Engineer: The target is holo-[acyl-carrier protein] synthase from Methanohalophilus: MNLSNNITNFGVGTDIEAIERFNNYNMSGDSNFLRSIFSESELEYCFSKESPANHLAVRFVGKESVIKALYSIGIENVFYRDIEILNKSNGVPYIKLDDMYKNIQFQISLSHSKENAIAFVIAMEVTDNE

The starting antibody Fv, numbered sequentially along each chain: VH: QVQLVESGAEVKKPGSSVKVSCKASGGTFSNYAYSWVRQAPGRGLEWMGRFLPKYDKTNYAQNFPGRVTITADKSTSTVYMELRSLTSDDTAVYYCARSNLYSPLDVWGQGTMVTVSS VL: AIRMTQSPSTLSASVGDRVTITCRASQTIDIFLAWYQQKPGKAPKLLIYDIRKLQSGVPSRFSGSGSGTEFTLTISSLQPDDFATYYCQQYYDLSGWTFGQGTRLEIK

Analyst: All structures and binding changes here come from computer predictions, not lab measurements.

Engineer: Do heavy Lys57Val and light Tyr91Arg together raise, lower or preserve binding?

Analyst: They lower predicted binding sharply, leaving no reliable pose. In the template, the best design so far, heavy Lys57 in CDR-H2 forms a salt bridge with target Asp30, and light Tyr91 in CDR-L3 hydrogen-bonds through its backbone to target Arg35. Valine cannot form that bridge, and arginine may repel Arg35, but the effects can't be separated.

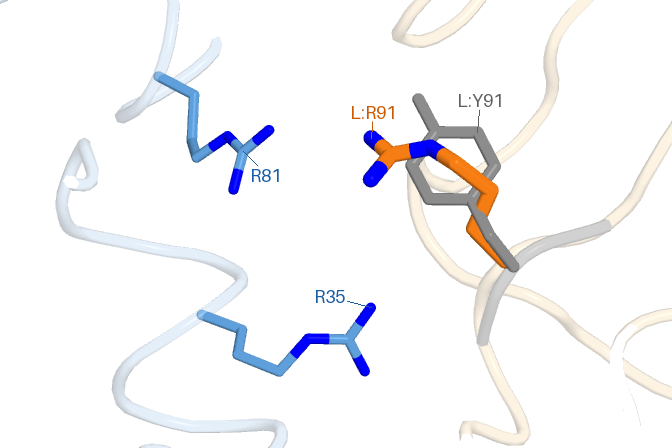
Light Tyr91Arg overlaid on the template's pose near target Arg35 and Arg81, with the old side chain gray, the new one orange and target residues blue. Each close-up shows one of several predicted models, with close polar atoms joined by dashes; the discussion ignores those that don't recur across predictions.

Engineer: Would heavy Tyr55Trp with light Phe32Trp be worth keeping?

Analyst: No, predicted binding declines steeply, with no dependable pose. Heavy Tyr55 rests on target Met27, and light Phe32, in CDR-L1, on the helical target residues Arg35 and Ser36. Tryptophan may be too bulky at either site.

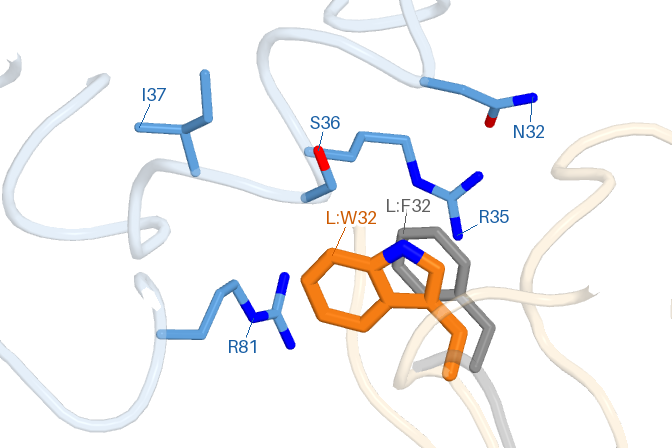
Light Phe32Trp overlaid on the template's pose near target Arg35 and Ser36.

Engineer: Is light Leu94Gln enhancing, neutral or detrimental?

Analyst: Strongly detrimental in the prediction, which no longer places the antibody with confidence. Light Leu94 in CDR-L3 lies against target Arg35. Arginine has a hydrocarbon stem beneath its charged tip, and leucine probably covers it better than polar glutamine can.

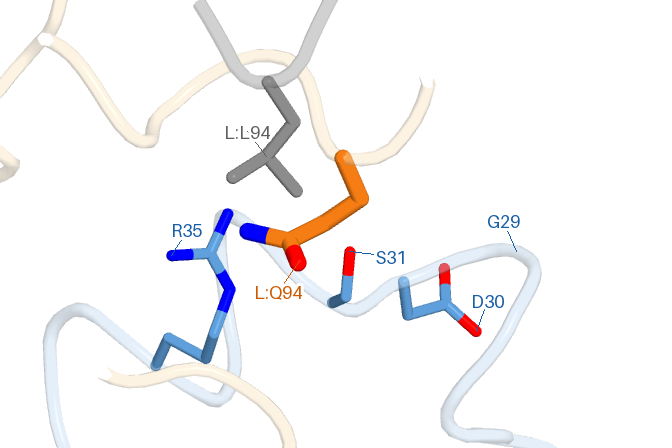
Light Leu94Gln near target Asp30 and Arg35.

Engineer: Is the candidate with light Tyr92Phe and light Leu94Glu the better binder?

Analyst: No, it is predicted far worse, without a trustworthy pose. Light Tyr92 touches and hydrogen-bonds to target Asn32, and phenylalanine lacks its hydroxyl. Glutamate could in principle pair with target Arg35, but like glutamine it removes leucine's nonpolar surface, which might alone explain the drop.

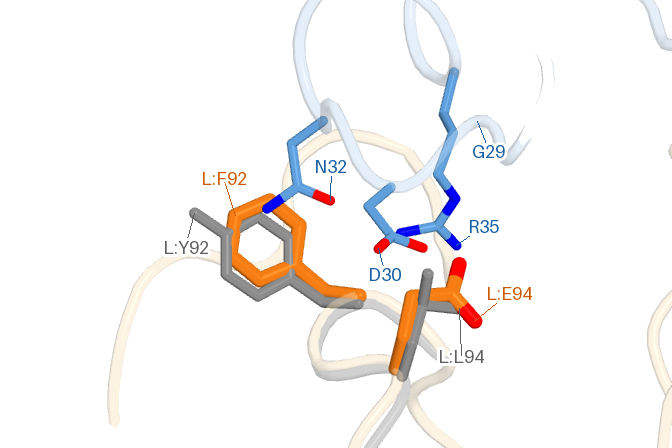
Light Leu94Glu and Tyr92Phe overlaid on the template's pose near target Asn32 and Arg35.

Engineer: What do heavy Leu101Lys and light Ile51Tyr do to binding?

Analyst: They lower it in the prediction. Heavy Leu101 in CDR-H3 contacts target Glu40 and bonds to it through the backbone, whereas lysine bonds to the backbone of target Ser28. In CDR-L2, light Ile51 sits against target Phe79, which tyrosine only grazes. Heavy Asn100 also leaves Glu40 and light Ile31 leaves Phe79, so either weakened patch could be responsible.

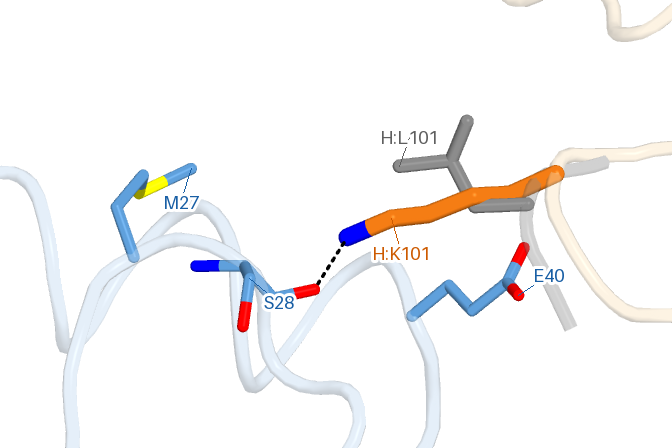
Heavy Leu101Lys near target Met27, Ser28 and Glu40.

Engineer: Would heavy Ser103Asp be worth adopting?

Analyst: Yes, predicted binding improves, and this becomes the template. Serine at this CDR-H3 position hardly reaches target Glu40 or Arg81, while aspartate forms a salt bridge with Arg81. That apparently outweighs having a like charge near Glu40, along with the loss of heavy Leu101's backbone bond to Glu40 and heavy Tyr102's packing against target Arg35.

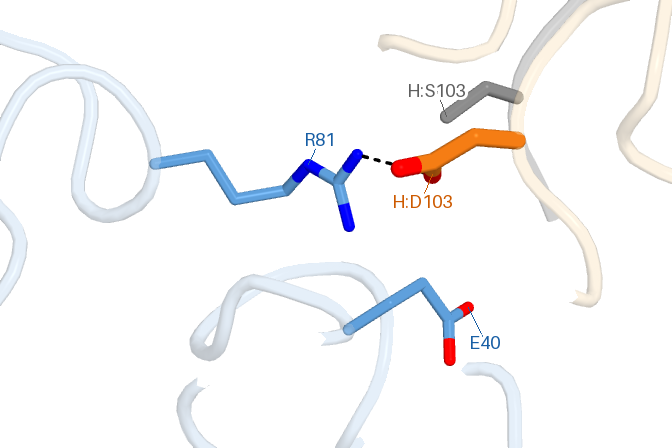
Heavy Ser103Asp beside target Glu40 and Arg81.

Engineer: How would you classify heavy Leu101Arg with light Asp30Glu?

Analyst: Enhancing, by prediction, and both carry forward. Heavy Leu101 rests on target Glu40 and Glu44. Arginine makes a salt bridge with Glu40 and a hydrogen bond to the backbone of target Met27, while heavy Tyr102 regains target Arg35. Light residue 30 only brushes target Ser36 either way, so arginine is the likelier cause, though it isn't isolated. Charge alone may not suffice, since the earlier lysine formed no such bridge.

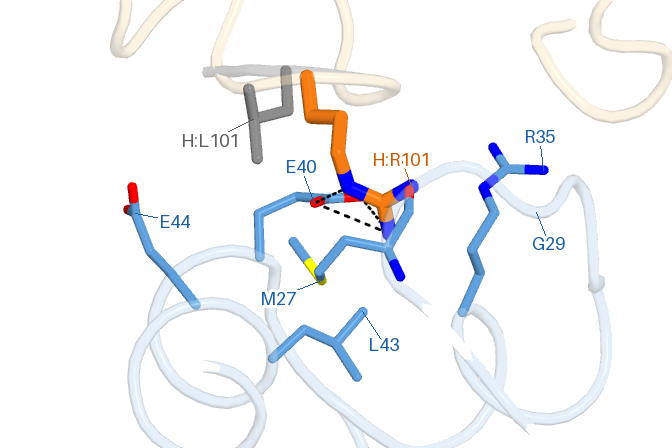
Heavy Leu101Arg near target Met27, Glu40 and Glu44.

Engineer: Does the candidate with heavy Tyr102Thr and light Arg52Thr bind better?

Analyst: No, it is predicted much worse. Heavy residue 102 keeps target Arg35 and trades a hydrogen bond to target Asp30 for bonds to Arg35 and Glu40. The CDR-L2 change looks costlier. Light Arg52 forms a salt bridge with target Asp82, bonds to target Tyr101 and the Asn77 backbone, and lies against target Phe79 and Met100. Threonine holds none of these, and light Ile31 and Ile51 lose Phe79 too.

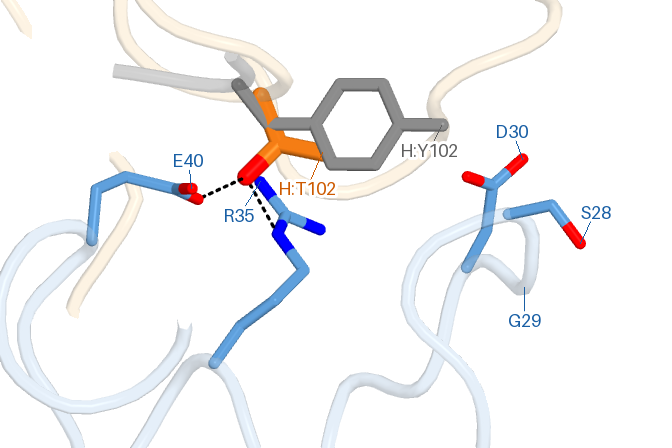
Heavy Tyr102Thr near target Asp30, Arg35 and Glu40.

Engineer: Does heavy Tyr102Asn raise, lower or preserve binding?

Analyst: It preserves predicted binding, and the template stays. Asparagine keeps the hydrogen bond to target Asp30 and exchanges the Arg35 contacts for packing against target Glu40. The ring seems dispensable, which points further toward light Arg52 in the previous candidate.

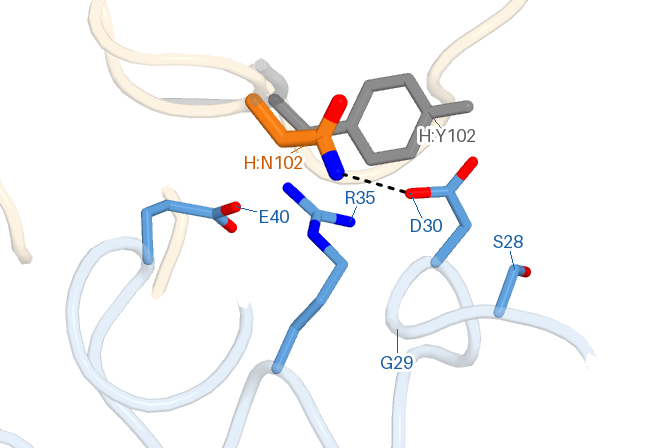
Heavy Tyr102Asn near target Asp30, Arg35 and Glu40.

Engineer: Are light Ile31Tyr and light Arg52Pro worth keeping?

Analyst: No, predicted binding falls a long way. Light Ile31 in CDR-L1 nestles against target Phe79 and Arg81, but tyrosine finds no stable contact. Proline loses everything light Arg52 holds and may also distort the loop. Their shares of the loss are unresolved.

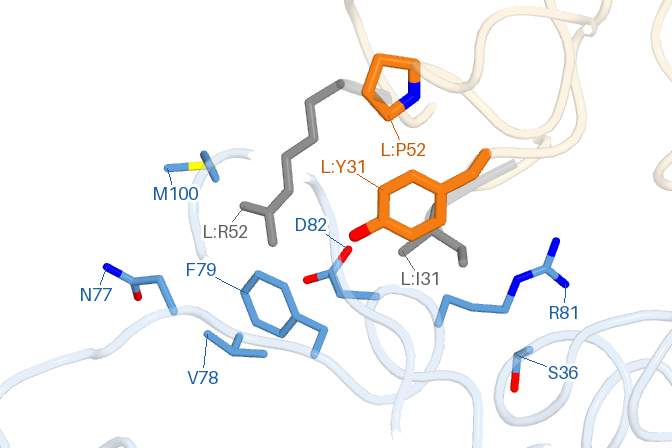
Light Arg52Pro and Ile31Tyr near target Phe79, Arg81 and Asp82.

Engineer: And light Arg52Tyr alone: enhancing, neutral or detrimental?

Analyst: Detrimental, as modelled. Only a hydrogen bond to target Asp82 replaces arginine's network, and both light isoleucines lose target Phe79. This isolates the position, and suggests that arginine's reach, charge and multiple hydrogen-bond donors secure the whole patch.

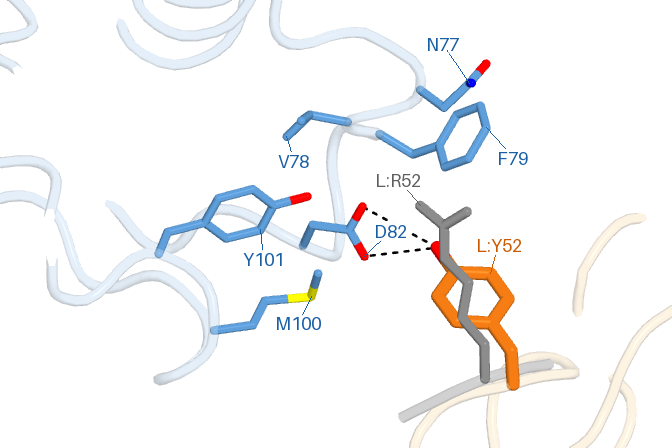
Light Arg52Tyr near target Asn77, Phe79, Asp82 and Tyr101.

Engineer: Is the candidate with light Lys53Asn and light Tyr92Arg the better binder?

Analyst: No, it is predicted far worse, and its pose is uncertain. Light Lys53 in CDR-L2 pairs with target Asp82 and bonds to the target Arg81 backbone, and asparagine is shorter and uncharged. Light Tyr92 packs against target Asn32, and arginine there would bring positive charge near target Arg35. Either could hurt.

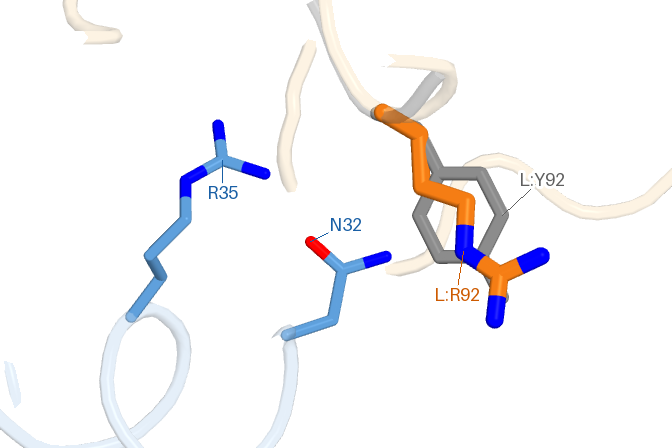
Light Tyr92Arg overlaid on the template's pose near target Asn32 and Arg35.

Engineer: Which way do heavy Asn100Phe and light Lys53Arg move binding?

Analyst: They raise it in the prediction, and both join the template. Heavy Asn100 in CDR-H3 touches only target Glu40, whereas phenylalanine spreads along the helix over Glu40, Ser41 and Glu44. Light Arg53 keeps the bond to the target Arg81 backbone and shifts the salt bridge from target Asp82 to Asp98. Broader packing and the new pairing may both help, but neither is tested alone.

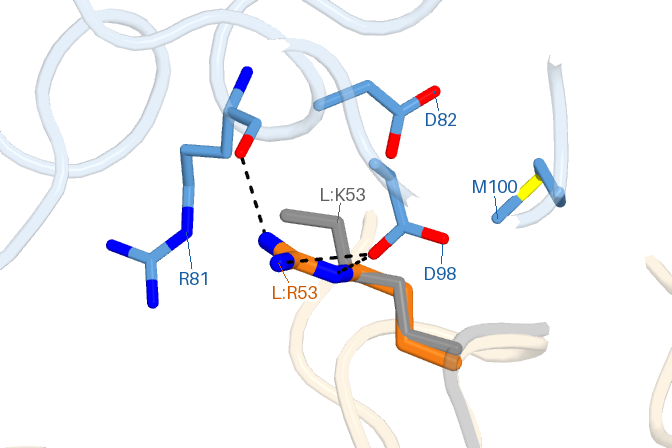
Light Lys53Arg near target Arg81, Asp82 and Asp98.

Engineer: Would heavy Lys57Thr be worth adopting?

Analyst: Not especially. Predicted binding barely changes, so lysine stays. Threonine gives up the salt bridge with target Asp30 and a hydrogen bond to target Ser28, with nothing steady in return. Those loop contacts appear to add little, which hints that light Tyr91Arg was the larger problem in the first candidate, albeit on an earlier template.

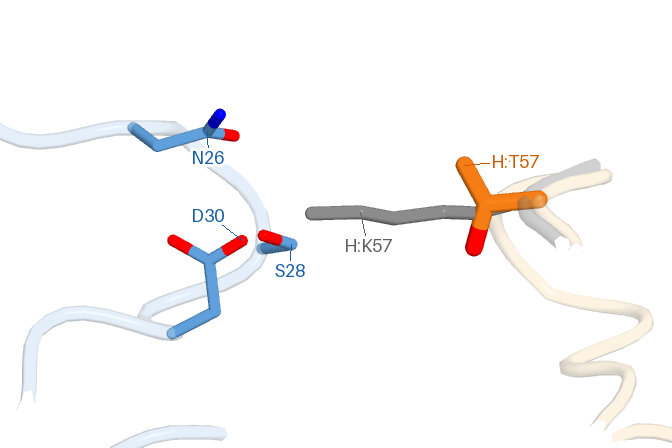
Heavy Lys57Thr near target Ser28 and Asp30.

Engineer: How do heavy Asp103Ile and light Tyr92Leu classify?

Analyst: Severely detrimental by prediction, with no credible pose. Isoleucine cannot form heavy Asp103's salt bridge with target Arg81, and leucine removes the light Tyr92 ring from beside target Asn32. The blame can't be divided.

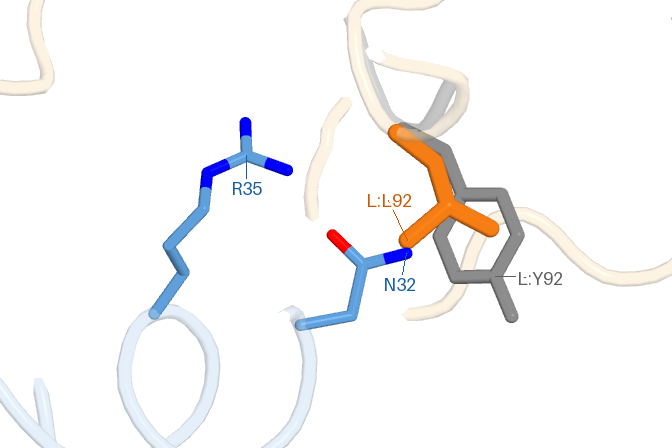
Light Tyr92Leu overlaid on the template's pose near target Asn32 and Arg35.

Engineer: Which design comes out best overall?

Analyst: The one carrying heavy Asn100Phe, Leu101Arg and Ser103Asp with light Asp30Glu and Lys53Arg. It has a confidently modelled interface and is predicted to bind far better than the start.

Its sequence: VH: QVQLVESGAEVKKPGSSVKVSCKASGGTFSNYAYSWVRQAPGRGLEWMGRFLPKYDKTNYAQNFPGRVTITADKSTSTVYMELRSLTSDDTAVYYCARSFRYDPLDVWGQGTMVTVSS VL: AIRMTQSPSTLSASVGDRVTITCRASQTIEIFLAWYQQKPGKAPKLLIYDIRRLQSGVPSRFSGSGSGTEFTLTISSLQPDDFATYYCQQYYDLSGWTFGQGTRLEIK

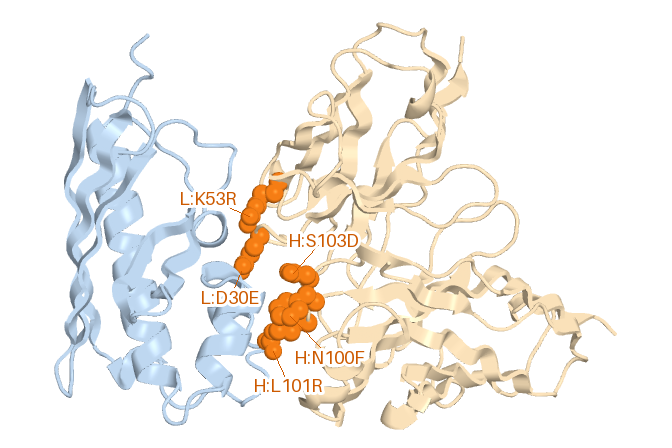
The whole final complex, with the target pale blue, the binder pale orange and side chains that differ from the start as orange spheres.

Engineer: What does this target want from a binder?

Analyst: The predictions favor matched charges backed by nonpolar packing. The clearest cases, each tested alone, are arginine at light 52 for target Asp82 and its neighbors, aspartate at heavy 103 for target Arg81, and leucine at light 94 against target Arg35.

Paired mutations give less certain support to phenylalanine and arginine at heavy 100 and 101 along the target's Glu40 helix, and a long positive side chain at light 53. They also favor keeping light Ile31 and Ile51 on target Phe79, and light Phe32, Tyr91 and Tyr92 around target Asn32 and Arg35.

Heavy 57 and 102 each tolerate a smaller polar residue. Avoid replacing light Arg52 or making light 94 polar, and be wary of larger rings on the light chain's packing positions or added positive charge near target Arg35.